Engineer: The target is small ribosomal subunit protein uS19: MSRSVSKGPFVDLHLVNKVLSARQNNDKKPIKTWSRRSTILPDFIGLTISVHNGRQHVPVFVTENMVGHKLGEFSHTRTFKGHAGDKKAAGSKR

The starting binder is this nanobody: DVQLQASGGGSVQAGGSLRLSCVASQNIPSIHIMGWYRQVPGSQRERVALIVSRRTDYAGSVEGRFTISRDNAKNSIYLQMNNLKPEDSAVYYCRAAPGGDYWGQGTQVTVSS

Predicted complex (target, then binder):
């Protein structure tokens, strides 16, 4: 059963409200959010959005080429196991 | 540059309805945030409603009474205001941000008791 995709890209309205409030007040402080799944809107360009990666907020300066991507794509997860897990073994793998 | 033209304000008795219109000089894709704000003298502009990608959000004071909508064919957004109260009296402004902040001129809404 096909499903209508009619609503457009997802964005967290609490994030939208924070963005609009910051612009109204000319507030240049990074905007903190946990909303990794929000789509980056054109209205976010030029702002710094600090996106939580599970451990800390990572500042993301929004540029034009980020529009349409999700915020979480730019808030890298950093784990203490990540160095071992990210490093491919030297030499061949199967 | 985008120009926004707001209209539809006026005087109404409490309990009445008004519909505000805001026409943009050019198409504004739905991924841009658009909205309605209001201001009484001596106060900051208060966000009343917003619309983006068919999502809407409202100030708590107007939720259930006001409805924002968009007609892309007419480059317009609307604010349907029902069950108006004297505290809704203000100058209403529309806003869009395609590459910058653009505001319409205000339209006065006056609600008498």
């Amino acid at each position: 059963m096909s499903r209508s995709v009619s609503k457009g890209p997802f964005v967290d309205l609490h994030l939208v409200n924070k963005v609009l409030s910051a612009r109204q007040n000319n507030d240049k402080k990074p905007i903190k959010t946990w909303s990794r799944r929000s789509t980056i809107l054109p209205d976010f360009i030029g702002l710094t959005i600090s996106v939580h990666n599970g451990r800390q907020h990572v500042p993301v300066f929004v540029t034009e080429n980020m529009v349409g991507h999700k915020l979480g794509e730019f808030s890298h997860t950093r784990t203490f196991k990540g160095h071992a897990g990210d490093k491919k073994a030297a030499g061949s793998k199967r | 540059d985008v120009q926004l033209q707001a209209s539809g304000g006026g005087s109404v008795q409490a309990g009445g309805s008004l519909r505000l219109s805001c026409v943009a000089s050019q198409n504004i894709p739905s991924i841009h945030i658009m909205g309605w704000y209001r201001q009484v003298p001596g106060s900051q502009r208060e966000r009343v409603a917003l619309i983006v990608s068919r999502r809407t959000d409202y100030a708590g004071s107007v939720e259930g009474r006001f409805t924002i909508s968009r007609d892309n064919a007419k480059n317009s957004i609307y604010l349907q205001m029902n069950n108006l109260k004297p505290e809704d009296s203000a100058v209403y402004y529309c806003r869009a941000a395609p590459g910058g902040d653009y505001w319409g001129q205000g339209t006065q809404v006056t609600v008498s008791s």

Where do they meet?

Analyst: The target offers a hydrophobic helix face of Leu13, Val16 and Leu20, with polar Asn17 and Arg23 alongside. The site also takes in a loop from Ser6 to Val11 and a patch of Leu41, Pro42 and Asp43. Numbering is sequential along each chain, not by an antibody scheme. All the structures and effects here are computed predictions, judged at the interface rather than measured.

Engineer: The starting design is our reference. What do L50I and A97G do?

Analyst: In the binder, CDR2's Leu50 rests on target Val16, and CDR3's Ala97 grazes target Asp43. This design comes out ahead in the prediction and becomes the reference. Ile50 reaches both Val16 and Leu20 on the target, and binder Arg95 gains a salt bridge to target Asp43, though binder Arg54 loses a hydrogen bond. Broader helix coverage or extra room near Gly97 could be responsible.

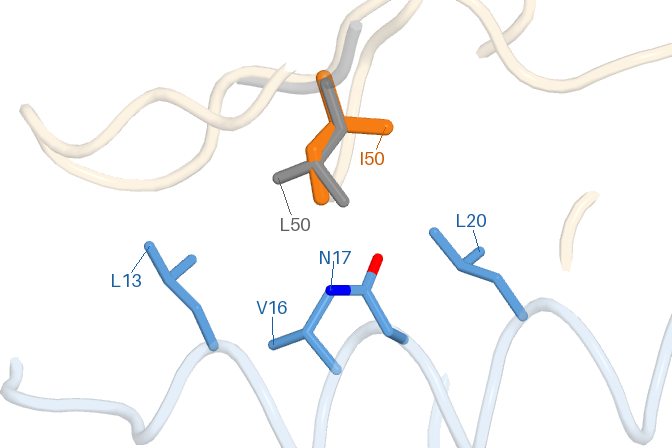
L50I, with the old side chain gray and the new orange, beside target Leu13, Val16, Asn17 and Leu20 in blue. Only one of the repeated predictions is pictured each time, with dashes for its possible hydrogen bonds; the text goes by what most predictions agree on, which may be fewer bonds.

Engineer: What about I31L with R55E?

Analyst: Binder Ile31, in CDR1, lies against target Pro9 and Pro42. Binder Arg55, in CDR2, touches target Leu13 and hydrogen-bonds to the backbone of Val11. Predicted binding is about the same, so the reference stays. Leu31 shifts to target Thr39 and Leu41, while Glu55 keeps the Leu13 contact without the hydrogen bond, suggesting that bond is dispensable.

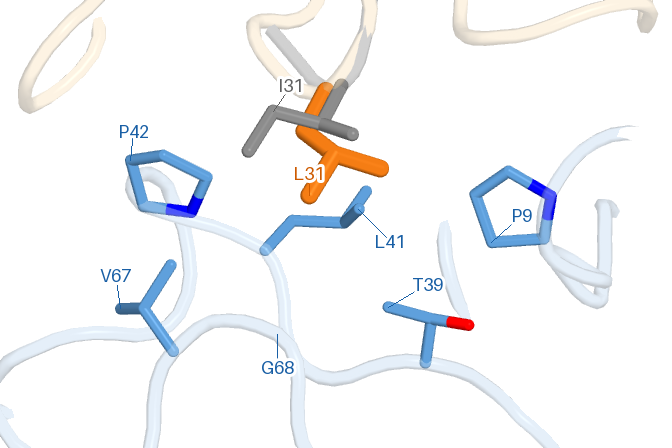
I31L among target Pro9, Thr39, Leu41 and Pro42.

Engineer: And I31V with G100R?

Analyst: Binder Ile31 sits on the two target prolines, and CDR3's Gly100 skims target Arg23 and Asp43. The design comes out level in the prediction and is not kept. The smaller Val31 still reaches both prolines and Arg100 finds no lasting partner, which probably leaves the interface much as it was.

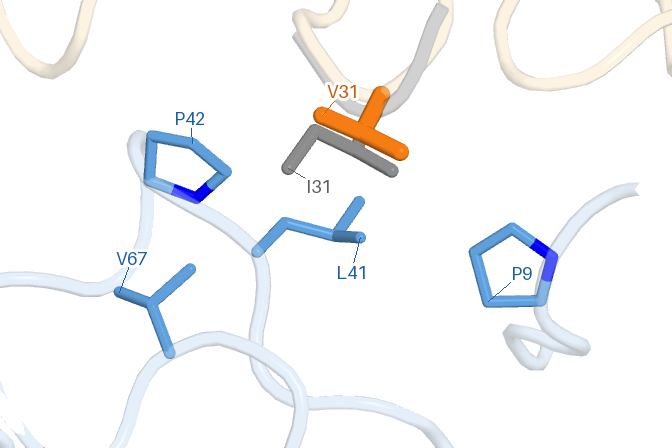
I31V near target Pro9, Leu41 and Pro42.

Engineer: How do D57A and G100Y fare?

Analyst: Binder Asp57, in CDR2, hydrogen-bonds to target Asn17, while Gly100 hardly meets the target. Predicted binding is weaker. Ala57 touches target Leu13, and Tyr100 lies on target Leu20 with a backbone hydrogen bond to Asp43, but binder Arg95 loses its salt bridge. The new contacts may not repay the lost polar ones, though neither mutation can be singled out.

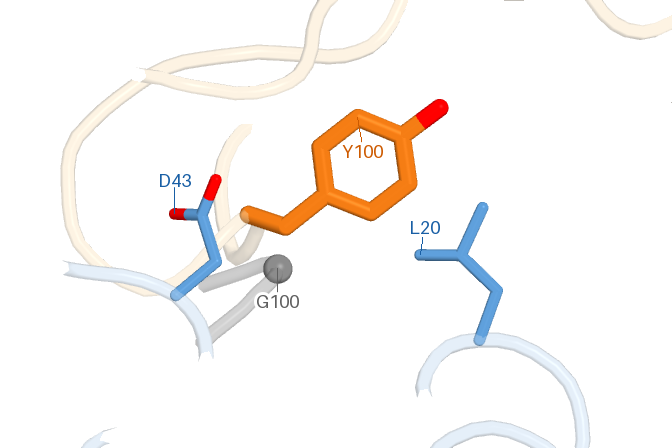
G100Y beside target Leu20 and Asp43.

Engineer: Suppose R54S accompanies R55E.

Analyst: Binder Arg54 only brushes target Ser6, and Arg55 meets target Val11 and Leu13. The prediction shows little change, and the reference stands. Ser54 has no stable contact, while Glu55 stays on Leu13. Removing two positive charges and adding a negative one makes so little difference that charge seems unimportant here.

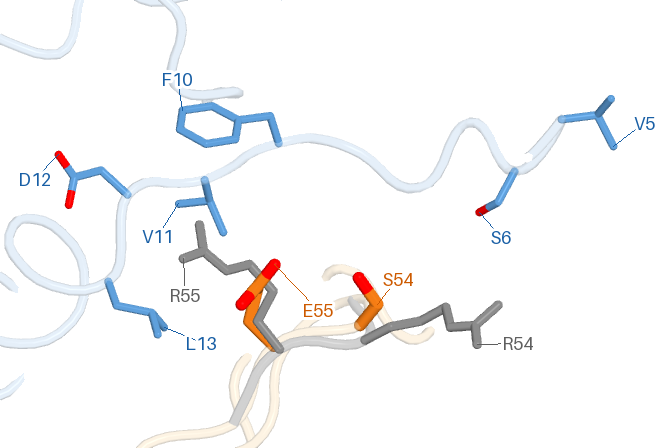
R54S and R55E with target Ser6, Val11 and Leu13.

Engineer: What happens with H32F and S53V?

Analyst: Binder His32 leans on target Pro42, and binder Ser53 hydrogen-bonds to the backbone of target Pro9. This pair falls behind in the prediction. Phe32 spreads across target Pro9, Leu41 and Pro42, while Val53 touches target Gly8 and Pro9 but has no hydroxyl to bond with. Binder Ile31 also leaves Pro42, and binder Ile33 loses its backbone bond to target Asp43, so the added bulk may displace CDR1.

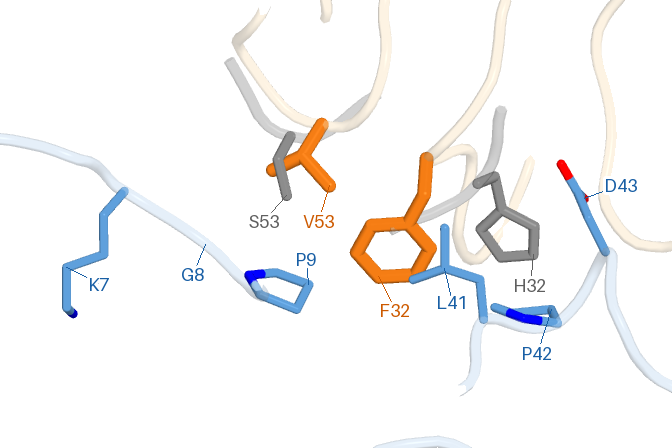
H32F and S53V near target Gly8, Pro9, Leu41 and Pro42.

Engineer: What about two lysines, R55K and R95K?

Analyst: Binder Arg55 contacts target Val11 and Leu13, and binder Arg95 pairs with target Asp43. Predicted binding holds steady, and neither mutation is kept. Lys55 preserves both contacts and adds target Phe10. Lys95 disengages, while binder Pro98 settles against Asp43. Apparently the salt bridge can go without a net cost.

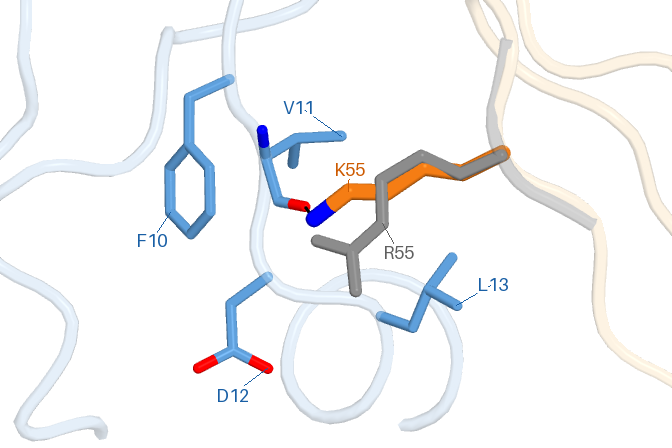
R55K beside target Phe10, Val11 and Leu13.

Engineer: And G99A with G100N?

Analyst: In the binder's CDR3, Gly99 makes a backbone hydrogen bond to target Asp43, and Gly100 sits at the interface's edge. The two designs are roughly tied in the prediction. Ala99 loses the bond, and Asn100 only grazes target Arg23 and Gln24, so this stretch probably contributes little.

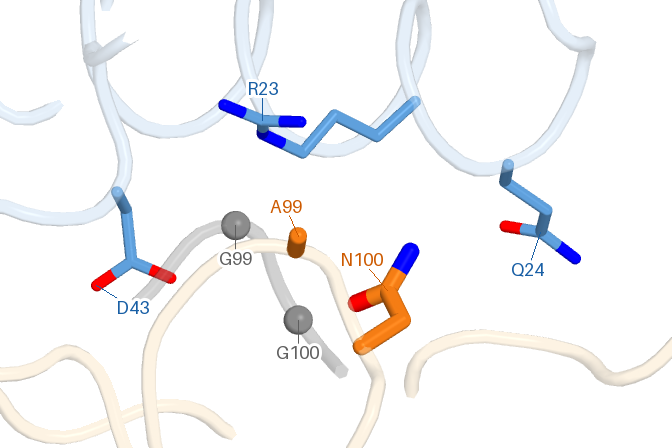
G99A and G100N near target Arg23, Gln24 and Asp43.

Engineer: How does I31M with G97Y compare?

Analyst: Binder Ile31 covers target Pro9 and Pro42, and Gly97 lightly touches target Asp43. The design comes out behind in the prediction. Met31 keeps both prolines, while Tyr97 presses on Asp43 and binder Arg95 loses its salt bridge. Since that loss is tolerated in the lysine design, crowding by tyrosine may matter more, although methionine could contribute.

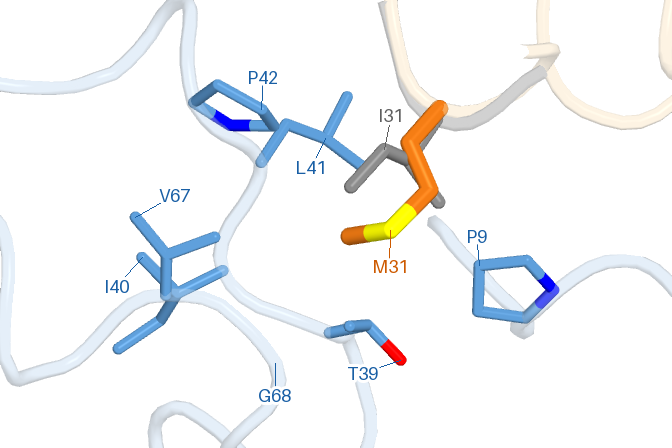
I31M among target Pro9, Leu41, Pro42 and Val67.

Engineer: What do I50Y and R55Q give?

Analyst: Binder Ile50 rests on target Val16 and Leu20, and binder Arg55 meets target Leu13 and the Val11 backbone. Predicted binding is stronger, making this the reference. Tyr50 spans target Leu13, Val16, Asn17 and Leu20 and hydrogen-bonds to Asn17, which binder Arg47 releases. Gln55 keeps arginine's contacts. Tyrosine's ring and hydroxyl plausibly suit a greasy helix face with a polar spot, though the two mutations are not separated.

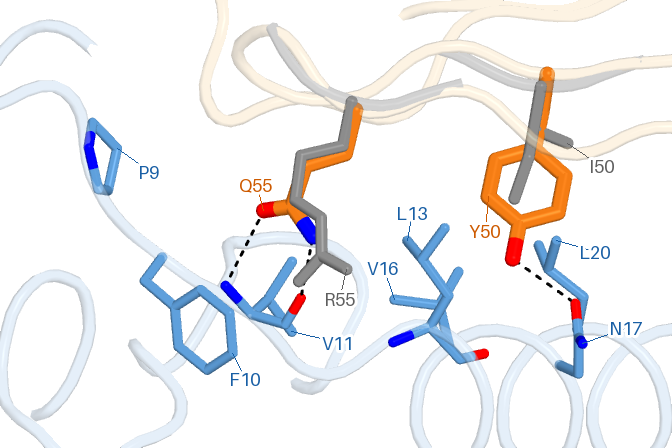
I50Y and R55Q with target Val11, Leu13, Val16, Asn17 and Leu20.

Engineer: From there, what about I31N and I33V?

Analyst: Binder Ile31 touches both target prolines, and binder Ile33 nestles among target Val16, Leu20, Leu41 and Asp43. Predicted binding is essentially unchanged, so the reference remains. Asn31 retains Pro42, and Val33 retains Leu20 and Asp43, including the backbone bond to the latter. Some CDR1 packing seems expendable, though a new hydrogen bond from binder Arg47 to target Ser21 may compensate.

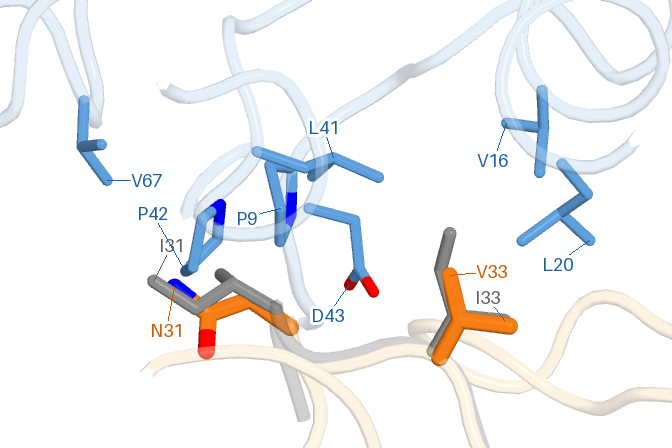
I31N and I33V near target Pro9, Leu20, Pro42 and Asp43.

Engineer: And V52Y with G97I?

Analyst: Binder Val52, in CDR2, fits against target Val11 and Leu41, while Gly97 skims target Asp43. This design comes out far behind in the prediction. It has no reliable placement on the target, so new contacts cannot be read. Both mutations add bulk, and either might obstruct the fit.

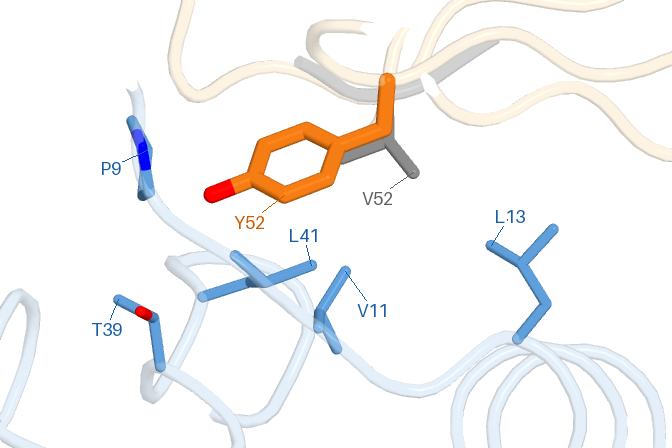
V52Y, laid onto the reference's pose, near target Pro9, Val11 and Leu41.

Engineer: What if V52Y comes with I31F?

Analyst: Binder Val52 again starts against target Val11 and Leu41, and Ile31 against the target prolines. Predicted binding is much weaker, and how the chains meet is again uncertain. V52Y is common to both designs, which suggests there is no room for its ring, although it never appears alone.

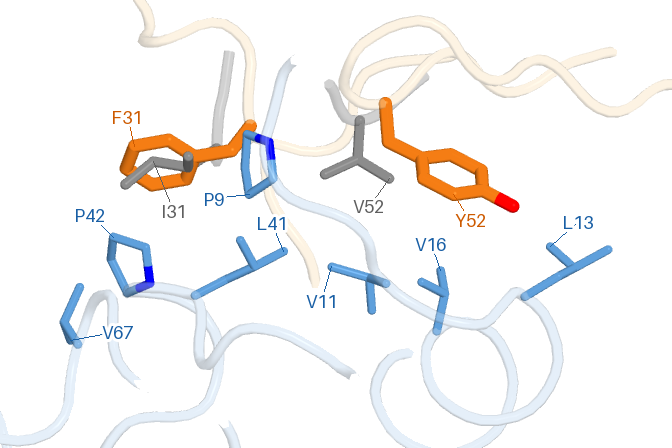
I31F and V52Y with target Pro9, Val11, Leu41 and Pro42.

Engineer: How about Y50L and Q55I?

Analyst: Binder Tyr50 covers the target helix and bonds to its Asn17, while Gln55 touches target Leu13 and bonds to the Val11 backbone. The prediction puts this design behind. Leu50 reaches only Leu13, and Ile55 touches Val11 and Leu13 without a hydrogen bond. Binder Arg47 regains Asn17, but that probably cannot offset the reduced helix coverage.

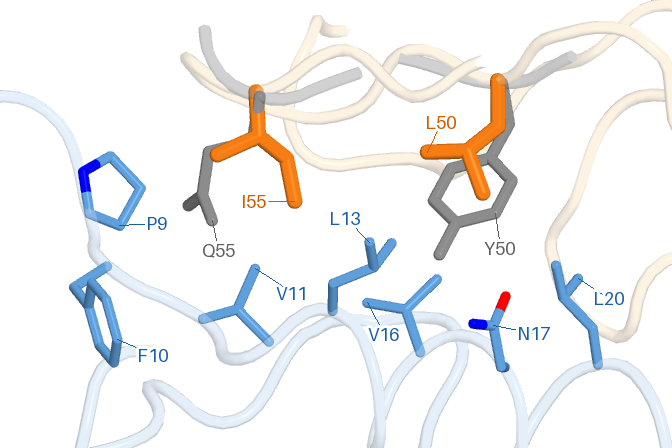
Y50L and Q55I beside target Val11, Leu13, Val16, Asn17 and Leu20.

Engineer: What follows from S30G and S53N?

Analyst: Binder Ser30 has no lasting target contact, and Ser53 bonds to the backbone of target Pro9. Predicted binding is similar, and the reference holds. Gly30 is also unengaged, while Asn53 keeps the bond and rests on Pro9 as binder Ile31 leaves it. Asparagine seems able to do serine's job.

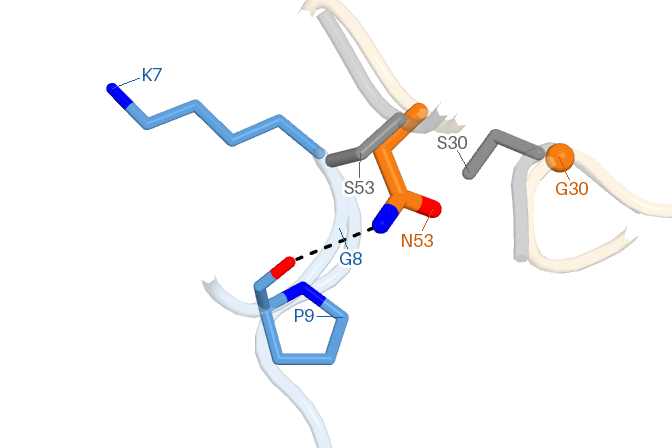
S30G and S53N with target Lys7, Gly8 and Pro9.

Engineer: And H32N with R54M?

Analyst: In this reference, binder His32 touches target Pro42, and binder Arg54 hydrogen-bonds to target Ser6. The design lands neither ahead nor behind in the prediction. Asn32 still meets Pro42 and Met54 lies along target Lys7, so neither original side chain appears essential.

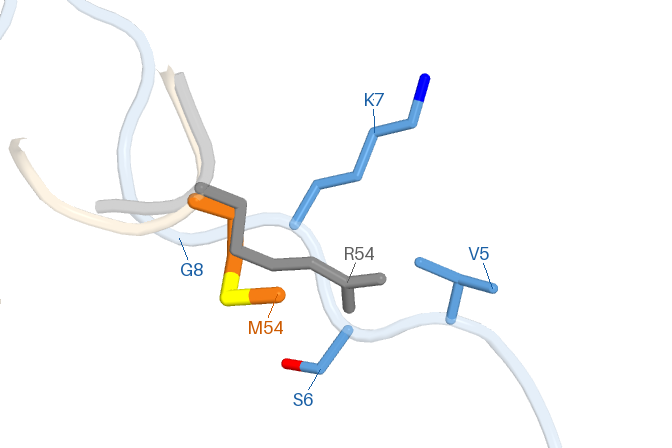
R54M near target Ser6, Lys7 and Gly8.

Engineer: What about pairing Y50N with S53N?

Analyst: Binder Tyr50 spans the target helix from Leu13 to Leu20, and Ser53 bonds to target Pro9. Here predicted binding weakens. Asn50 scarcely reaches target Asn17 and Leu20, although binder Asp57 picks up Leu13 and Asn17. Asn53 behaves as it does alongside S30G, where the prediction is level, so losing the ring is the likely cause.

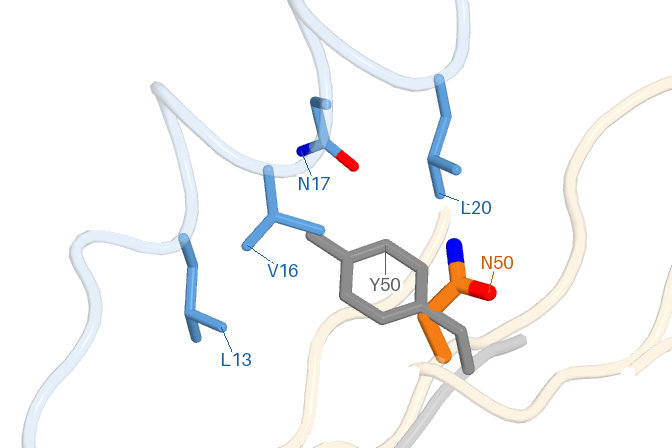
Y50N beside target Leu13, Val16, Asn17 and Leu20.

Engineer: How do R54I and D101K compare with the reference?

Analyst: Binder Arg54 bonds to target Ser6, and CDR3's Asp101 forms a salt bridge with target Arg23. The pair comes out behind in the prediction. Neither new side chain holds a target contact. Other replacements at binder position 54 are tolerated, so suspicion falls on exchanging Arg23's acidic partner for a positive charge.

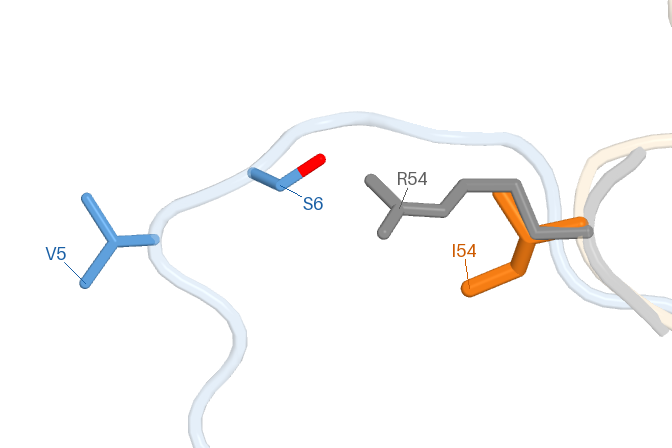
R54I near target Val5 and Ser6.

Engineer: Which design is best overall?

Analyst: The one carrying L50Y, R55Q and A97G relative to the start. It comes out far ahead of the starting design in the prediction, with moderate confidence in its modelled interface. Its sequence is: DVQLQASGGGSVQAGGSLRLSCVASQNIPSIHIMGWYRQVPGSQRERVAYIVSRQTDYAGSVEGRFTISRDNAKNSIYLQMNNLKPEDSAVYYCRAGPGGDYWGQGTQVTVSS

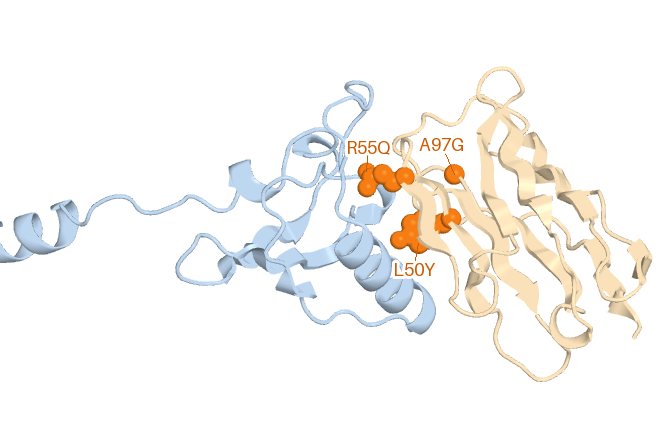
The final complex, with the target pale blue, the binder pale orange and the side chains changed by L50Y, R55Q and A97G as orange spheres.

Engineer: So what does this target want from a binder?

Analyst: The predictions favor tyrosine at binder position 50, covering the target's hydrophobic helix face and bonding to Asn17, and a compact valine at 52 against target Val11 and Leu41. They also favor a small hydrogen-bonding side chain at 53 for the target's Pro9 backbone, an aliphatic residue at 33 with its backbone bond to target Asp43, glycine at 97, and an acid at 101 facing target Arg23. Binder positions 31, 54 and 55 accept varied chemistry.

Because the mutations come in pairs, these preferences are inferences. On that basis, the things to avoid in the binder are bulk at 52 or 97, leucine or asparagine in place of Tyr50, larger hydrophobic residues at 32 and 53 together, and a positive charge at 101.